# A minibinder against LptC

The binder covers a surface of the LPS export ABC transporter periplasmic protein LptC, from Bacteroidales, that is built mostly of β-strands. It takes in an exposed strand edge and an adjoining face rich in aromatic and aliphatic side chains, bordered by charged ones.

Target sequence: MTTLGLVVLSVAFPSCGEKKVETVKVPADPDSVPTMMSRDVMTLISDSGMTRYRVTSSLWLVYDEAESPYWKFPNGLFLEKFDDRFDVEATVECDSATYFKSLKLWRLDGDVFIRNVKNERILTEQMFWDQSRHEVRSDSFVRIERSDRIIEGYGFRSDERLANYVILKPSGIFPVPARRDSLNAGSNENQN

Starting sequence of the 64-residue binder: GRDITIEIVSSGYPDSPESQERLEKGKKFAEELAKAIFDEMEANGDDDFNIKIVFRPLPALAIA

All structures and effects described here are a structural model's predictions, unverified by experiment.

The binder's first strand pairs with target residues Met42 to Ser48, while its first helix lies across the target's Trp60, Trp71 and Trp106. Each design adds mutations to the template, the best binder up to that point.

## The paired strand and the first helix

With Val9 to Thr and Ile63 to Ala, predicted binding rises. Thr9 keeps valine's backbone hydrogen bonding to target Met42 but loses the side-chain packing, and neither residue at position 63 touches the target consistently. These contacts do not explain the gain, which cannot be assigned to either mutation. Both enter the template.

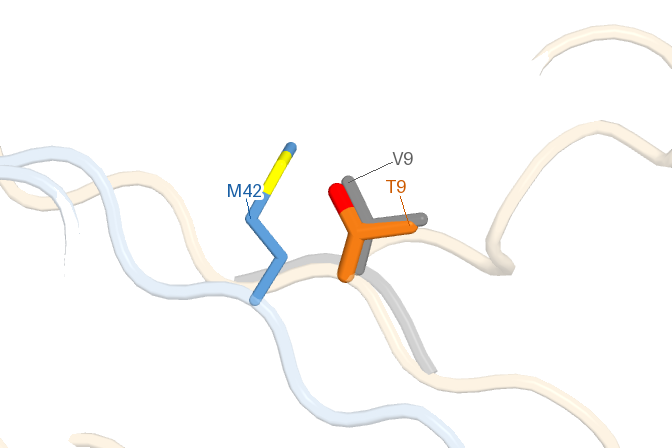
Val9 to Thr beside target Met42, with the old side chain in gray, the new one in orange and target residues in blue. Only one of the repeated predictions is pictured each time, with dashes for its possible hydrogen bonds; the discussion ignores those that don't recur across predictions.

The Ile4 to Arg variant is predicted to bind much less strongly than the template. Ile4 rests against target Asp47. Arginine might seem a natural partner for that acid, but the model cannot place this binder reliably, so no salt bridge can be claimed.

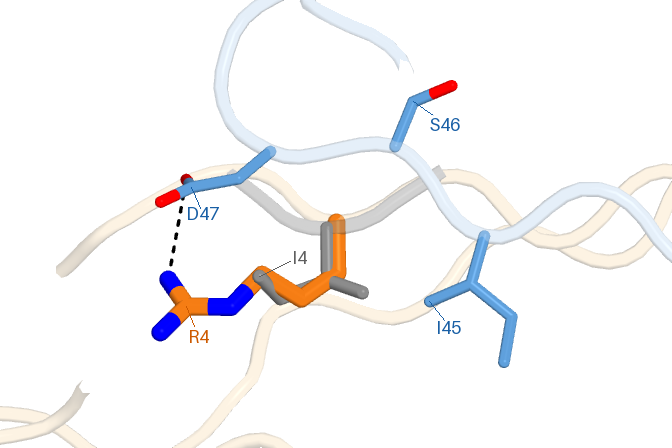
Ile4 to Arg, with target Ile45, Ser46 and Asp47.

The computed effect of Asp3 to Glu with Ile37 to Tyr is strongly negative. In the template, Asp3 pairs through its backbone with target Ser48, and Ile37 sits against target Ile45 and Val55. The variant has no dependable binding mode. Tyrosine may be too bulky here, though the two mutations are not separated.

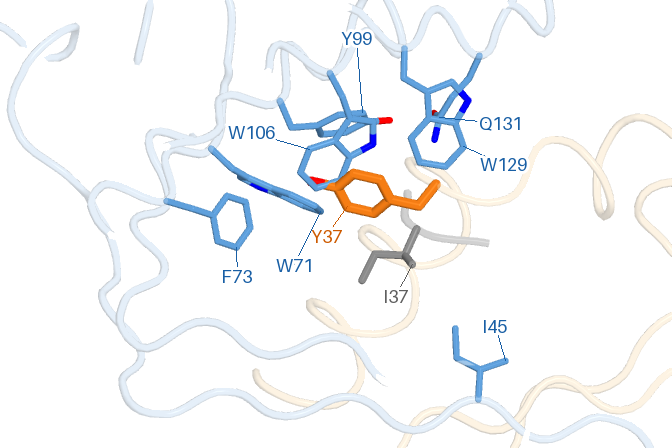
Ile37 to Tyr, overlaid on the template's pose, among target residues including Ile45, Trp71 and Trp106.

Glu32 to Phe with Lys35 to Arg is predicted to lower affinity sharply. Glu32 lies against target Trp71 and forms a salt bridge with target Lys101, while Lys35 has no lasting contact. The variant's placement is uncertain. Phenylalanine cannot make the salt bridge, a plausible cause, although Arg35 may contribute.

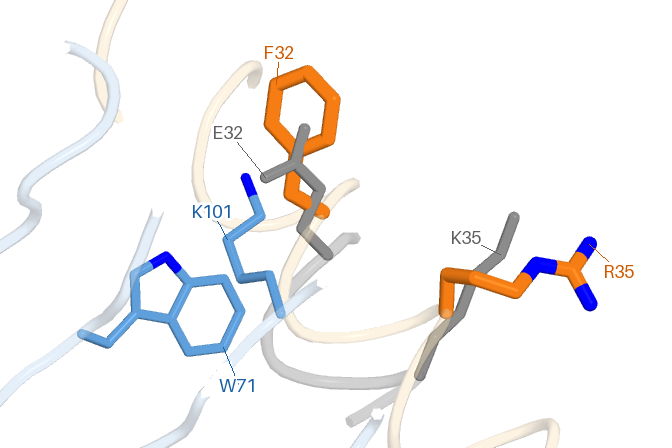
Glu32 to Phe and Lys35 to Arg, overlaid on the template's pose, with target Trp71 and Lys101.

Given Phe29 to Lys, modelled binding rises. Phenylalanine packs against the target's Met36, Trp60, Val62 and Asp64. Lysine's aliphatic stem still covers the first three, and its amine adds a salt bridge to Asp64, apparently outweighing the like charge of nearby target Lys101. Lys29 is carried forward.

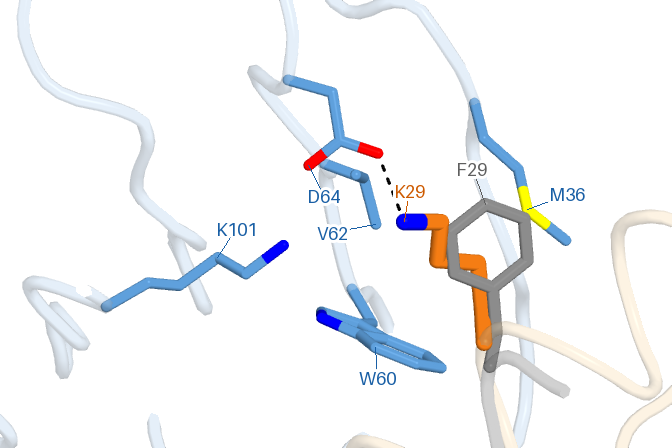
Phe29 to Lys, with target Met36, Trp60, Val62, Asp64 and Lys101.

## The N-terminal strand and the second helix

The Asp3 to Thr variant appears in the model to bind far less strongly than the template. Backbone pairing with target Ser48 survives. Elsewhere, binder Arg22 loses a hydrogen bond to the backbone of target Met37, and binder Ile37 gains contact with target Ile45. Nothing at the mutated site accounts for so large a drop.

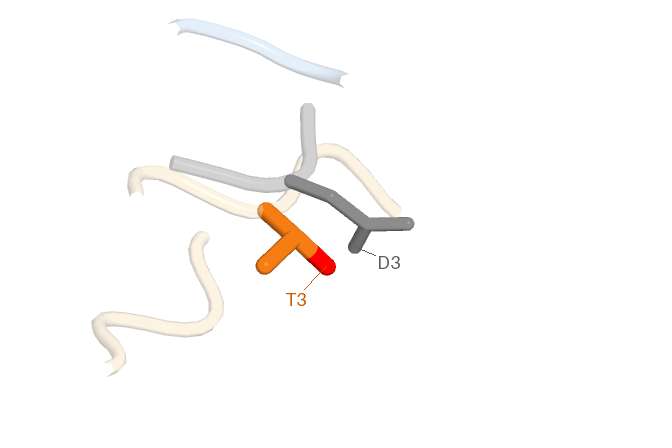
Asp3 to Thr, with no target residue near enough to be drawn.

The predicted effect of Glu40 to Asp, in the second helix, is strongly negative. Both acids lie against target Trp129 and Gln131, close to the like-charged target Glu160. The shorter side chain or aspartate's lower helix propensity could matter, but the contacts leave the loss unexplained.

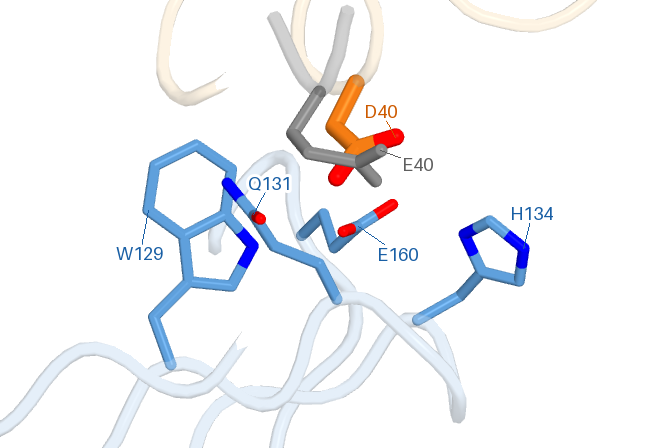
Glu40 to Asp, with target Trp129, Gln131, His134 and Glu160.

Ile4 to Thr with Ile6 to Met is modelled as greatly reducing affinity. The two isoleucines pack against target Asp47 and Ile45, respectively, and without them no reliable complex emerges. Together with the arginine result, this suggests that position 4 prefers a nonpolar side chain, although Met6 could also be responsible.

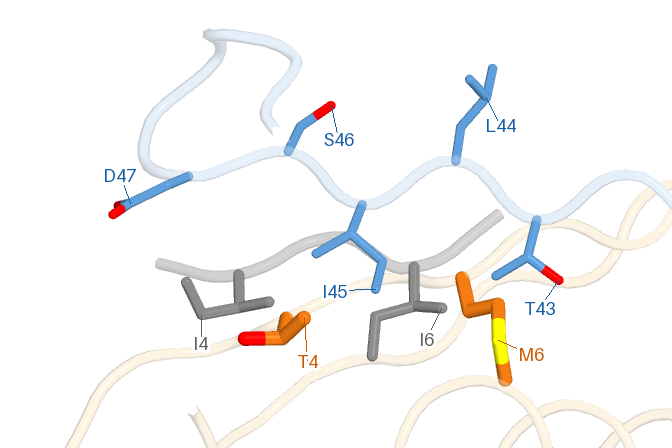
Ile4 to Thr and Ile6 to Met, overlaid on the template's pose, beside target Thr43 to Asp47.

## Along target Thr35 to Met42

With Gly26 to Leu, computed binding rises. Glycine, in the first helix, only grazes target Met36, whereas leucine packs against it. Filling this space and replacing a poor helix former probably both help. Contacts also shift elsewhere: binder Ile8 moves from target Thr43 to Val41, and binder Ile6 leaves target Ile45. Leu26 joins the template.

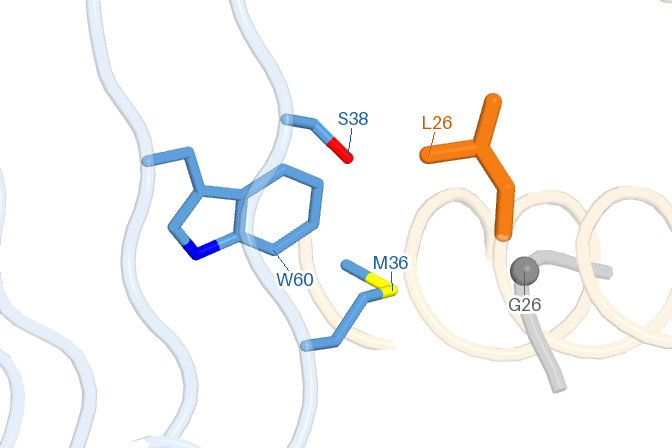
Gly26 to Leu, with target Met36, Ser38 and Trp60.

The Ser11 to Pro variant is expected to bind about as strongly as the template. Serine, in the loop after the first strand, hydrogen bonds to the backbone of target Arg39 and to target Asp40. Proline retains only the packing against Asp40, so these bonds seem dispensable, or are offset by new contacts between binder Leu26 and target Val41 and Trp60. The template keeps Ser11.

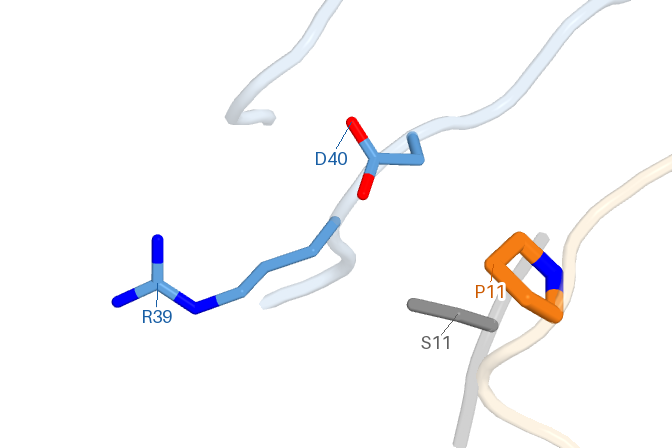
Ser11 to Pro, with target Arg39 and Asp40.

The modelled effect of reverting Thr9 to Val is neutral. In this template, both residues pair with target Met42 through the backbone and pack against it. Their shared β-branched shape, well suited to strands, probably matters more than the hydroxyl. Thr9 stays.

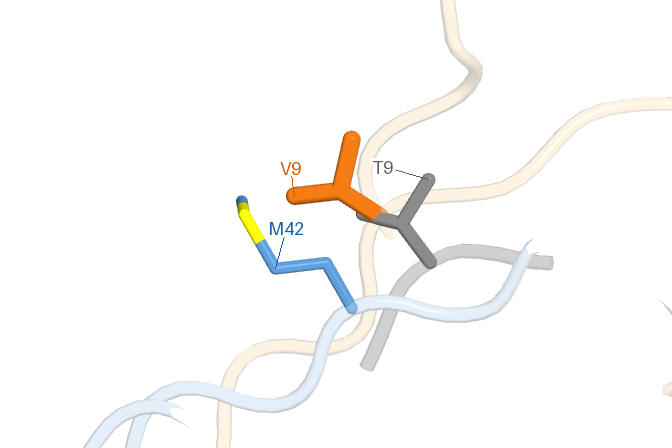
Thr9 to Val, with target Met42.

Ser11 to Thr is predicted to preserve affinity. Threonine keeps a hydroxyl and reproduces all of serine's contacts with target Arg39 and Asp40. The extra methyl brings no evident benefit, and the template is unchanged.

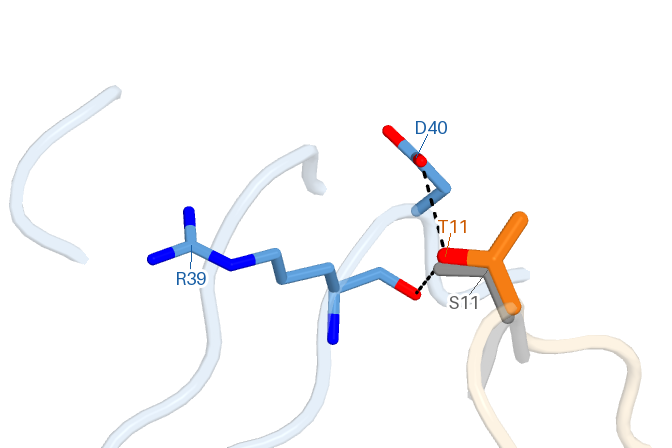
Ser11 to Thr, with target Arg39 and Asp40.

Given Lys25 to Leu, predicted binding stays level. Leucine gives up lysine's hydrogen bond to the backbone of target Thr35 but still leans on target Met36, suggesting that an aliphatic contact suffices. Lys25 is retained.

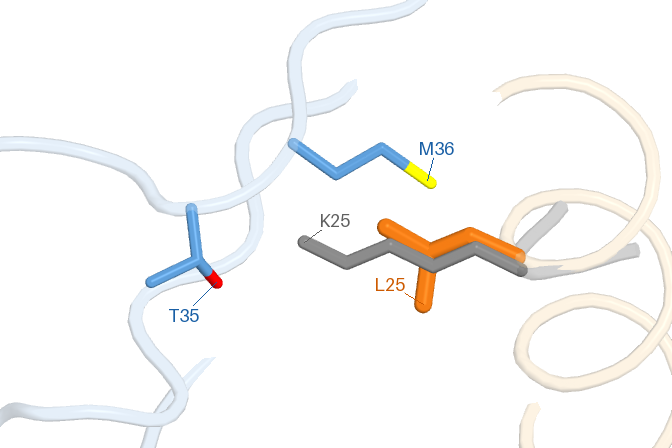
Lys25 to Leu, with target Thr35 and Met36.

## The aromatic face and its borders

The Leu33 to Ile variant is computed to bind far less strongly than the template. Leucine touches target Trp60, Trp71 and Trp106, while isoleucine misses Trp106. The second helix also loses a hydrogen bond from binder Asp39 to target Gln131 and a salt bridge from binder Glu42 to target Lys104. As the two side chains are isomers, shape is the likely issue: branching nearer the backbone may fit these rings, and the helix, less well.

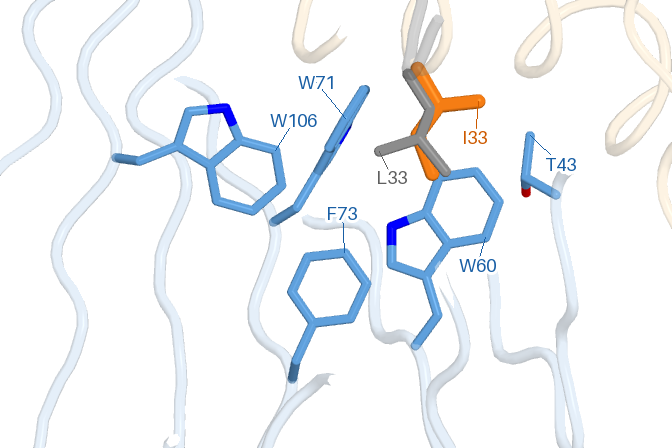
Leu33 to Ile, with target Thr43, Trp60, Trp71, Phe73 and Trp106.

The expected effect of Ala43 to Lys is neutral. Alanine makes no persistent contact, and lysine merely brushes target His134. The position appears peripheral, and the template keeps alanine.

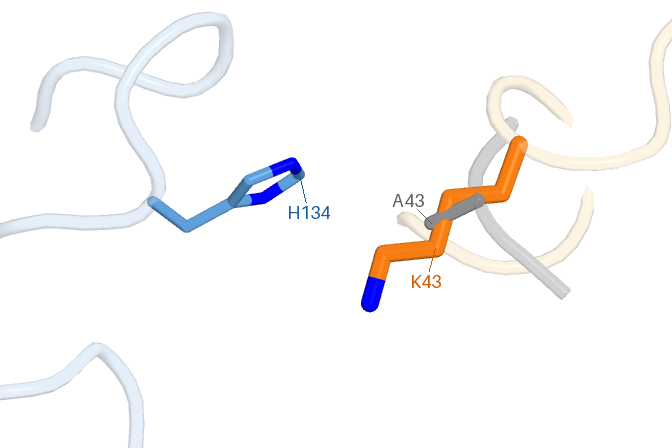
Ala43 to Lys, with target His134.

Ser10 to Val with Asp39 to Pro is predicted to lower affinity. Val10 still packs against target Val41 but lacks serine's hydrogen bond to the backbone of target Arg39. Pro39 trades the hydrogen bond to target Gln131, and the closeness to like-charged target Glu160, for contact with target Trp129. Either lost bond could contribute, and the mutations are not adopted.

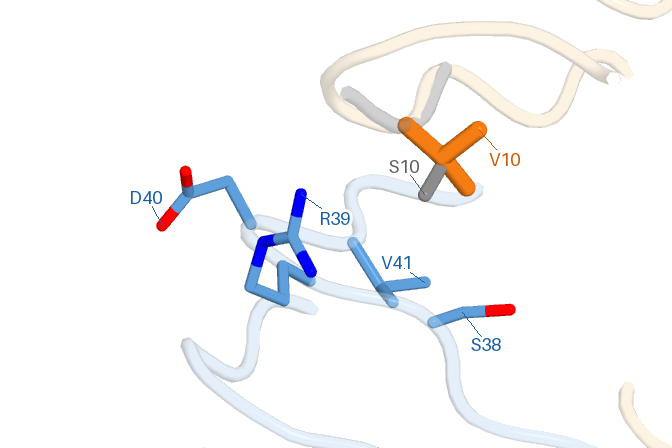
Ser10 to Val, with target Ser38, Arg39, Asp40 and Val41.

With Glu7 to Gln, modelled binding stays level. Glutamine keeps the backbone pairing with target Leu44 but no longer packs against it, so the main chain seems to do the work here. Glu7 remains.

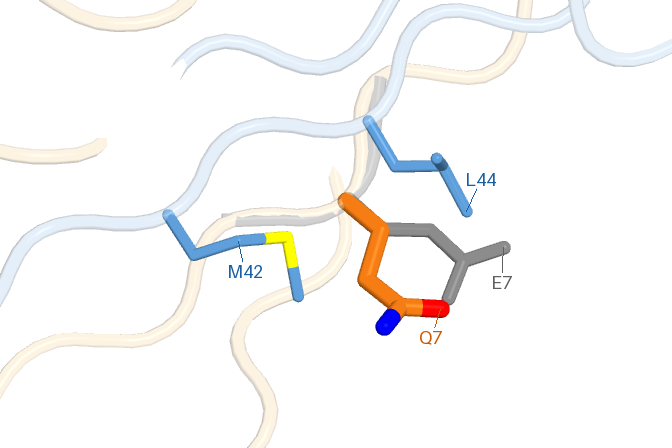
Glu7 to Gln, with target Met42 and Leu44.

## What the surface favors

The best design overall carries Val9 to Thr, Gly26 to Leu, Phe29 to Lys and Ile63 to Ala. It is predicted to bind much better than the starting binder, with a confidently modelled interface.

Final sequence: GRDITIEITSSGYPDSPESQERLEKLKKKAEELAKAIFDEMEANGDDDFNIKIVFRPLPALAAA

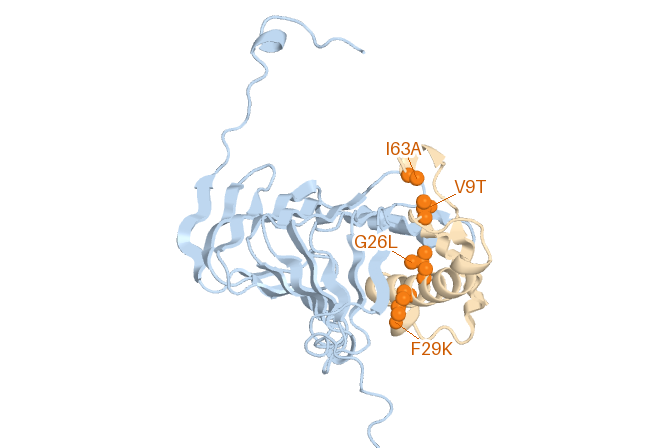
The final complex, with the target in pale blue, the binder in pale orange and side chains that differ from the start as orange spheres.

The predictions favor a strand that pairs through binder positions 3, 5, 7 and 9 with the target's Ser48, Ser46, Leu44 and Met42, keeping Asp3 and Ile4 near its start. On the binder's first helix, they favor leucine at 26 against target Met36, a long basic side chain at 29 reaching target Asp64, and leucine at 33 among the target's tryptophans. Binder Glu32, paired with target Lys101, and Ile37, in the hydrophobic patch, also look worth keeping, though neither is tested alone.

Binder positions 7, 9, 11, 25 and 43 tolerate the substitutions tried. The model argues against threonine at 3, arginine at 4, isoleucine at 33 and aspartate at 40, and, less conclusively, against aromatic rings at 32 and 37 or removing the polar side chains at 10 and 39 together.